The starting design was a nanobody seated against a glutaredoxin domain-containing protein from Prymnesiophyceae, possibly a single domain of it. All structures and binding effects here are computed predictions, not measurements, and may be mistaken.

Target sequence: MTWALLGLLVGSSHALHVSHVPHRFTPRSTRCGAPLLTASPTNLEETISQTVSKDQVVIWSKSWCPYSAQVKALFDDMSQPWTAIELDERDDGEQLQVALLAMTQQRTVPNVFIAGRHLITKDLCDLRDTPQPARSAKLDKWLLEGPPPPTAM

Starting nanobody, numbered sequentially rather than by an antibody scheme: EVQLQASGGGFVQPGGSLRLSCAASGATSGDADGGWFRQAPGKEREFVSAIFNLPGVTHYYADSVKGRFTISRDNSKNTVYLQMNSLRAEDTATYYCAWFERDDGGVEPAYWGQGTQVTVSS

Modelled complex:
Amino acid sequence: MTWALLGLLVGSSHALHVSHVPHRFTPRSTRCGAPLLTASPTNLEETISQTVSKDQVVIWSKSWCPYSAQVKALFDDMSQPWTAIELDERDDGEQLQVALLAMTQQRTVPNVFIAGRHLITKDLCDLRDTPQPARSAKLDKWLLEGPPPPTAM
Amino acid sequence: EVQLQASGGGFVQPGGSLRLSCAASGATSGDADGGWFRQAPGKEREFVSAIFNLPGVTHYYADSVKGRFTISRDNSKNTVYLQMNSLRAEDTATYYCAWFERDDGGVEPAYWGQGTQVTVSS
Repeated sequence: MTWALLGLLVGSSHALHVSHVPHRFTPRSTRCGAPLLTASPTNLEETISQTVSKDQVVIWSKSWCPYSAQVKALFDDMSQPWTAIELDERDDGEQLQVALLAMTQQRTVPNVFIAGRHLITKDLCDLRDTPQPARSAKLDKWLLEGPPPPTAM
Repeated sequence: EVQLQASGGGFVQPGGSLRLSCAASGATSGDADGGWFRQAPGKEREFVSAIFNLPGVTHYYADSVKGRFTISRDNSKNTVYLQMNSLRAEDTATYYCAWFERDDGGVEPAYWGQGTQVTVSS
């Protein structure tokens, strides 16, 4: 039974910013003639920026994603607290993901921010593949200085 | 280009069973990562189940369907199946299959089939 793990995601209960998410009328299926919602309202980008600035590690996630689960376990192994936003459990999840794509150039999950800065997938994978104690040392540096900016923006 | 054909929907009484199929055609990698989502009228699309070709082969289910639905695949036919047992009225929805694309450390549904209707009513 994993109910205790759901309780550890308390930070998501304070994300009341969903109340100013713009209305969408377009069907969410892309195959039946309507694309996923493509608009990325400016207030969602502000919501993302505020969310990622509140905690040192923020993981934009989907509850069914095995890579998101591996990243959560990775930070647990380093005793690093994290906050996850489960996009598939929110009414505005697709719109948030479009905004994340615009801000980070990454459409996939997990989409990770450390110290308020986007951690590109390559650097996340490099962290995972780095053995201890160097892994924790690299994370400690990123917690203080932020991860390096993407090289191909 | 990958094209997905979903089939197997229909009308069934509560407690009944249906089996959905999602066949992929076109240029595929052969290691299918596929899944099912559903959308009831007036509701957001929600995750139902996925199967990933990862070490140890990983099957995922939404809490609402655990124990009743089983996802499986036949890689020789590039097909993913959803066996739906003990169906309930709340399972009524249009069911969409999806194929996932991966990058180095993440995943996203990239290809979607046309929906197949499942109606559970007495």

The nanobody surrounded the target's Trp64 with framework residues Phe37, Phe47 and Tyr60, CDR2 residue Phe52, and CDR3 residues Phe100 and Pro109. Its Leu54 lay against the helix carrying the target's Pro66 and Tyr67, and its Arg102 and Val107 also rested on Tyr67. Val107 made a backbone-to-backbone hydrogen bond with the target's Val109. The binder's Asp103 hydrogen-bonded to the target's Thr108, while its Glu108 formed a salt bridge with Lys62 and a hydrogen bond with Gln97.

## Trial 1

Leu54Ala + Phe100Trp + Val107Phe was predicted to be severely damaging. The original side chains had covered the target's Trp64, Cys65, Pro66 and Tyr67, and the variant had no reliable pose. Shrinking one packing residue while enlarging two may have spoiled a close fit.

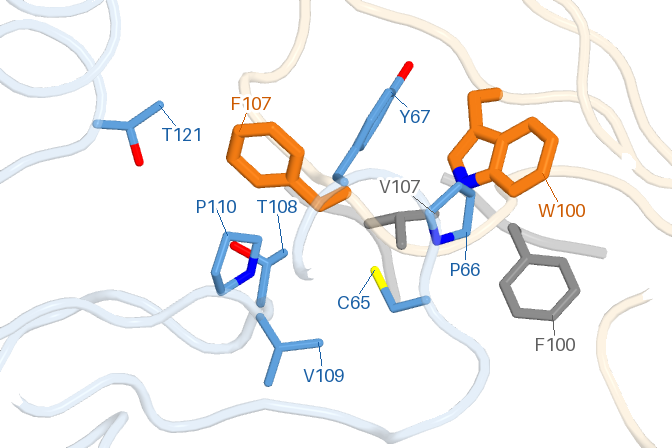
Val107Phe and Phe100Trp near the target's Cys65, Tyr67 and Val109, with old side chains gray, new ones orange and target residues blue. These views use one predicted model apiece and draw its polar contacts as dashes; only those that persist from model to model count as bonds in the text.

## Trial 2

The predicted effect of Arg102Val + Asp103Leu, both in CDR3, was negative. Arg102 had leaned on the target's Tyr67, and Asp103 had hydrogen-bonded to the target's Thr108. The variant could not be placed with confidence, but valine has less reach than arginine, and a leucine side chain cannot hydrogen-bond.

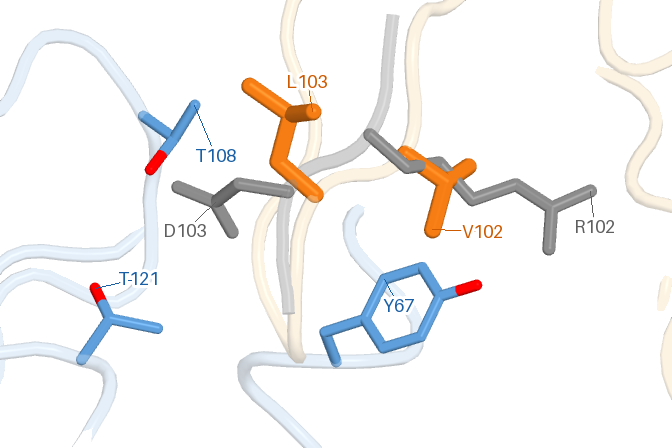
Asp103Leu and Arg102Val beside the target's Tyr67, Thr108 and Thr121.

## Trial 3

Arg102Leu + Gly105Pro was predicted to be tolerated, with essentially no change, and was not kept. Leucine still rested on the target's Tyr67. Where glycine had only grazed the surface, proline packed against Tyr67, Thr121, Leu124 and Cys125.

As the pose shifted, the binder's Asp104 gained a salt bridge to Arg128, but Phe52 left the target's Trp64 and Asp103 lost its hydrogen bond. Gains and losses may have cancelled.

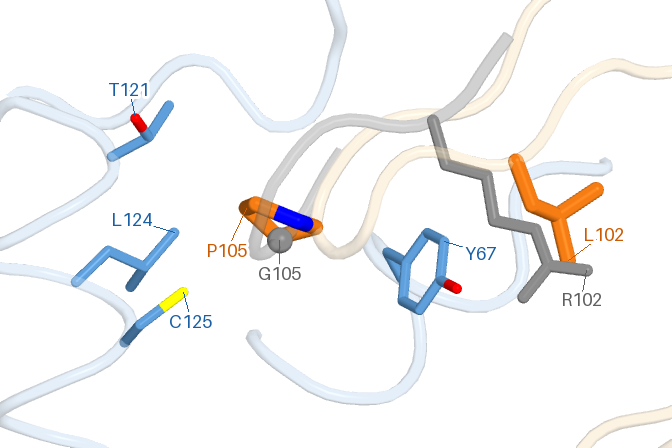
Gly105Pro and Arg102Leu with the target's Tyr67, Thr121, Leu124 and Cys125.

## Trial 4

Leu54Ile + Gly105Leu was predicted to improve binding and became the best design so far. Isoleucine preserved the CDR2 contacts with the target's Pro66 and Tyr67. Leu105 filled space that glycine had left open, meeting Tyr67, Leu124 and Cys125, although the binder's Tyr60 slipped off Trp64. Burying leucine against this largely nonpolar helical surface is a plausible source of the gain, but neither mutation was tested alone.

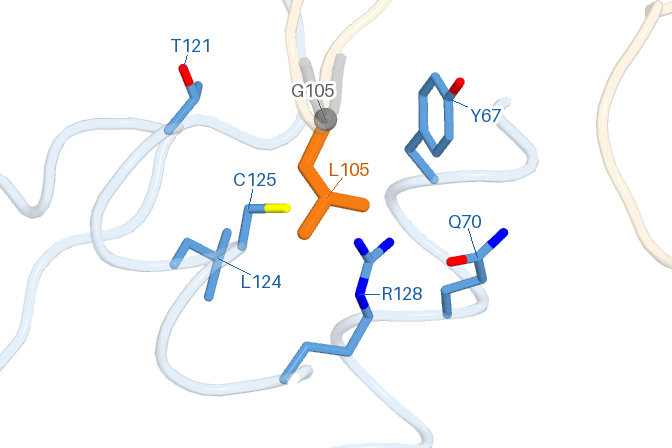
Gly105Leu among the target's Tyr67, Leu124, Cys125 and Arg128.

## Trial 5

Phe52Thr + Asp104Asn had a strongly negative predicted effect. Phe52 had spanned the target's Trp64 and Pro66, and Asp104 had lain against Thr121. No dependable pose emerged. Small, polar threonine is probably a poor substitute for an aromatic ring here, though the loss of charge at binder position 104 may also have mattered.

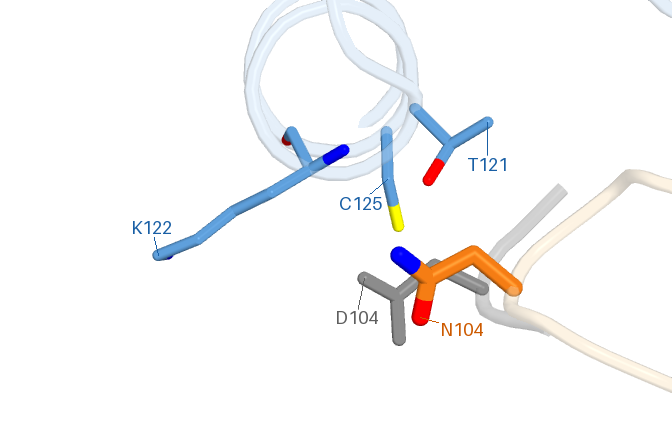
Asp104Asn, laid onto the earlier design's pose, near the target's Thr121, Lys122 and Cys125.

## Trial 6

Pro55Tyr + Gly106Tyr was predicted to impair binding greatly. Pro55 in CDR2 had made no lasting contact, while Gly106 in CDR3 had skimmed the target's Tyr67, Thr108, Val109 and Pro110. The variant's placement was uncertain. Proline and glycine both have unusual backbone preferences, so replacing them may have distorted the loops.

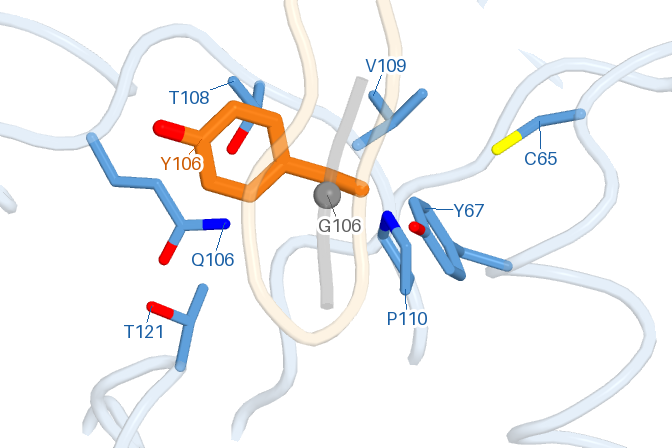
Gly106Tyr, laid onto the earlier design's pose, near the target's Tyr67, Thr108, Val109 and Pro110.

## Trial 7

Gly106Phe + Val107Ile was predicted to be damaging. Phe106 found the target's Thr108, but Ile107 sat against Pro66 and Tyr67 without valine's backbone hydrogen bond to Val109. The binder's Arg102 also left Tyr67, and Asp103 lost its hydrogen bond. The added bulk may have pushed CDR3 out of register.

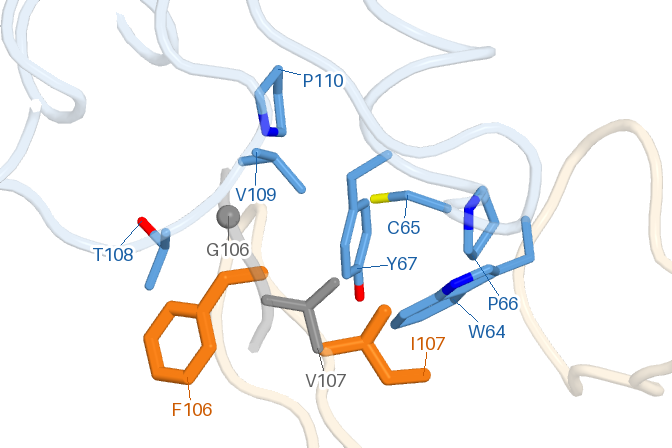
Val107Ile and Gly106Phe beside the target's Pro66, Tyr67, Thr108 and Val109.

## Trial 8

For Ile54Val + Phe100Leu, the predicted effect was negative. Isoleucine had packed on the target's Pro66 and Tyr67, whereas valine only brushed Tyr67. Leucine lost the hold that Phe100 had on Trp64. Both smaller side chains seem to have fallen short of their partners, and a new contact between the binder's Phe52 and Tyr67 apparently did not compensate.

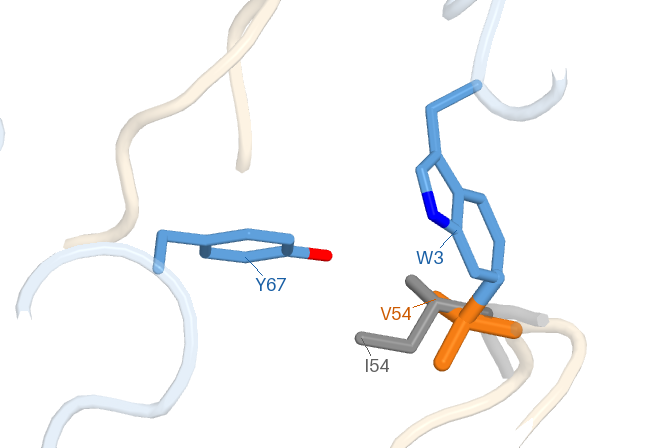
Ile54Val near the target's Tyr67, with the old binder laid onto the new pose.

## Trial 9

Thr58Leu + Val107Ile was predicted to be advantageous and was carried forward. Position 58 in CDR2 had no consistent target contact before or after. Ile107 gave up valine's contact with the target's Cys65 but kept both the packing on Tyr67 and the backbone bond to Val109.

In the adjusted pose, the binder's Tyr60 returned to Trp64, Asp103 gained a backbone hydrogen bond to Thr121, and Asp104 reached Lys122. Since Val107Ile also appeared in trial 7, its value seems to depend on the accompanying mutation.

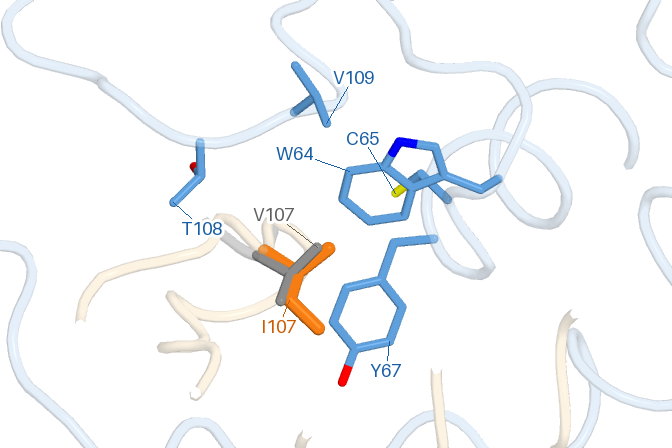
Val107Ile beside the target's Cys65, Tyr67 and Val109, with the old binder laid onto the new pose.

## Trial 10

The predicted effect of Asp104Gly + Gly106Ala was strongly negative. Aspartate had packed against the target's Thr121 and Lys122, whereas glycine merely grazed Tyr67 and Cys125. Ala106 picked up the target's Thr108, but backbone hydrogen bonds from the binder's Asp103 to Thr121 and from its Pro109 to Arg107 disappeared. Moving the glycine within CDR3 may have changed the loop's preferred shape.

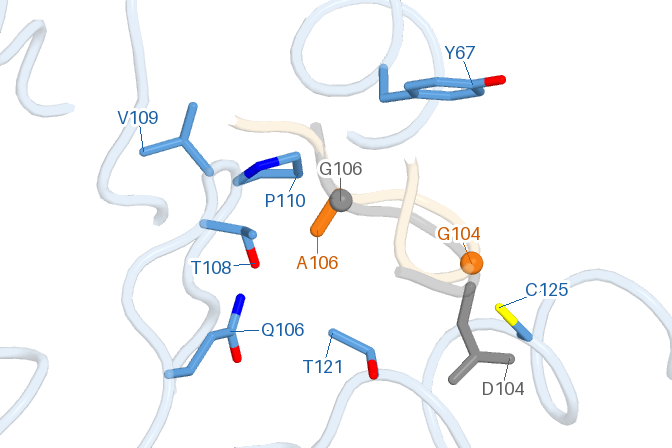
Gly106Ala and Asp104Gly with the target's Tyr67, Thr108, Thr121 and Cys125.

## Trial 11

Pro55Gly + Gly106Ala was predicted to impair binding. Binder position 55 remained without steady contact, and alanine again met the target's Thr108. The binder's Asp104 traded Thr121 and Lys122 for Cys125 and a salt bridge with Arg128, while the backbone bond of Asp103 moved from Thr121 to Tyr67. Even a methyl group at binder position 106 may disturb the loop, although glycine could also have loosened CDR2.

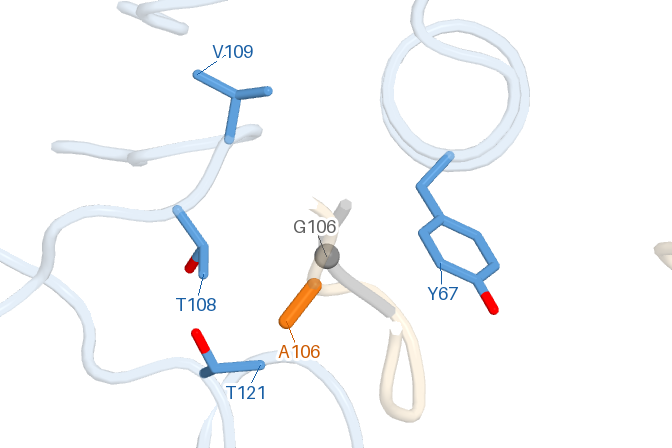
Gly106Ala near the target's Tyr67, Thr108 and Thr121, with the old binder laid onto the new pose.

## Trial 12

Asp104Trp + Leu105Trp + Ile107Gly was predicted to be highly damaging. The binder took a different pose, with Trp104 on the target's Tyr67 instead of Thr121 and Lys122. Trp105 spread more widely than leucine, reaching Val71, Pro110 and Thr121, but Gly107 hardly met Tyr67 and lacked the backbone bond to Val109. Broader coverage at one position apparently could not make up for the lost anchors.

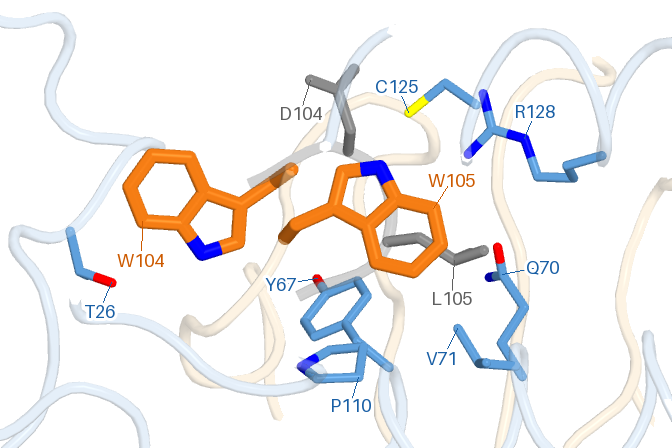
Leu105Trp and Asp104Trp among the target's Tyr67, Val71, Pro110, Cys125 and Arg128.

## Trial 13

Glu101Ser + Arg102Leu had a large negative predicted effect. Glu101 in CDR3 had only brushed the target's Arg107, while Arg102 by now both packed on Tyr67 and hydrogen-bonded to it. No trustworthy pose was obtained. Leucine had been tolerated in trial 3, so the cause may lie in the loss of Glu101 or in the changed surroundings of binder position 102.

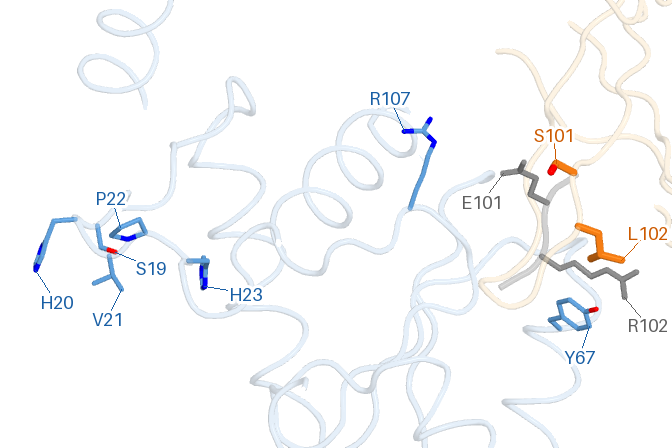
Arg102Leu and Glu101Ser near the target's Tyr67 and Arg107.

## Trial 14

Asp104Gly + Leu105Met + Ile107Val was predicted to impair binding. Methionine kept leucine's contacts with the target's Tyr67, Leu124, Cys125 and Arg128, and valine kept isoleucine's packing and backbone bond. Gly104 again let go of Thr121 and Lys122, and the same backbone bonds vanished as in trial 10. That repetition makes Asp104Gly the likeliest cause, though it was never isolated.

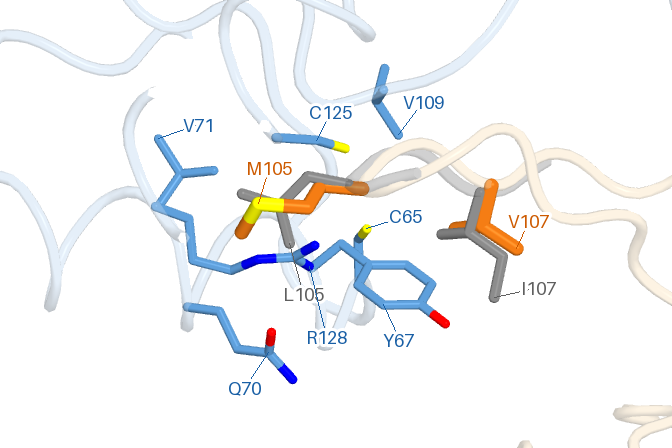
Leu105Met and Ile107Val near the target's Tyr67, Val109 and Cys125, with the old binder laid onto the new pose.

## Trial 15

The predicted effect of Gly34Met + Arg102Lys + Glu108Thr was positive, and all three were kept. Position 34 in CDR1 had no steady target contact in either form. Lysine stayed on the target's Tyr67 without arginine's hydrogen bond. The binder's new Thr108 still packed against the target's Arg107 and Thr108, but gave up glutamate's links to Lys62 and Gln97.

The backbone bonds from the binder's Asp103 and Pro109 were lost as well. The contacts therefore do not explain this gain.

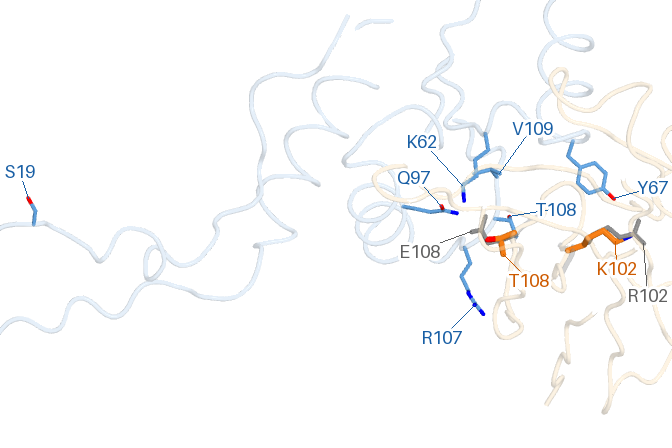
Glu108Thr and Arg102Lys with the target's Lys62, Tyr67, Gln97, Arg107 and Thr108.

## The final design

The best design overall came from trial 15 and carried Gly34Met + Leu54Ile + Thr58Leu + Arg102Lys + Gly105Leu + Val107Ile + Glu108Thr. It was predicted to bind far better than the start, with a confidently modelled interface.

Final nanobody: EVQLQASGGGFVQPGGSLRLSCAASGATSGDADMGWFRQAPGKEREFVSAIFNIPGVLHYYADSVKGRFTISRDNSKNTVYLQMNSLRAEDTATYYCAWFEKDDLGITPAYWGQGTQVTVSS

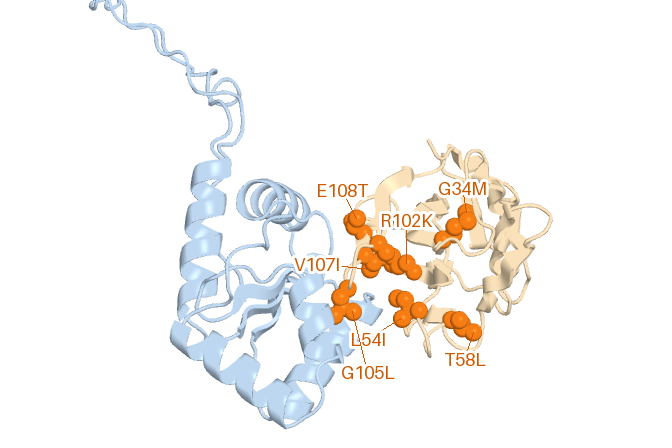
The whole final complex, with the target pale blue, the binder pale orange and side chains that differ from the start as orange spheres.

## What the target wants

The predictions favored an aromatic enclosure for the target's Trp64, built from the binder's Phe37, Phe47, Phe52, Tyr60 and Phe100 and completed by Pro109. Around the target's Tyr67 they favored aliphatic side chains: Ile54 reaching Pro66, Leu105 extending to Val71, Leu124 and Cys125, and Ile107 holding its backbone bond to Val109. A long, basic residue at binder position 102 suited Tyr67 too.

At the polar edge, they favored keeping the binder's Asp103, which ended up hydrogen-bonded to the target's Thr108 and Thr121, and its Asp104, beside Thr121 and Lys122. The salt bridge to the target's Lys62 was dispensable.

Since mutations always came in groups, the cautions are inferences. The predictions argued against shrinking binder position 54, replacing Phe52 or Phe100, putting glycine or phenylalanine at 107, and changing Asp104 or Gly106, where every substitution tried belonged to a variant predicted to bind less well.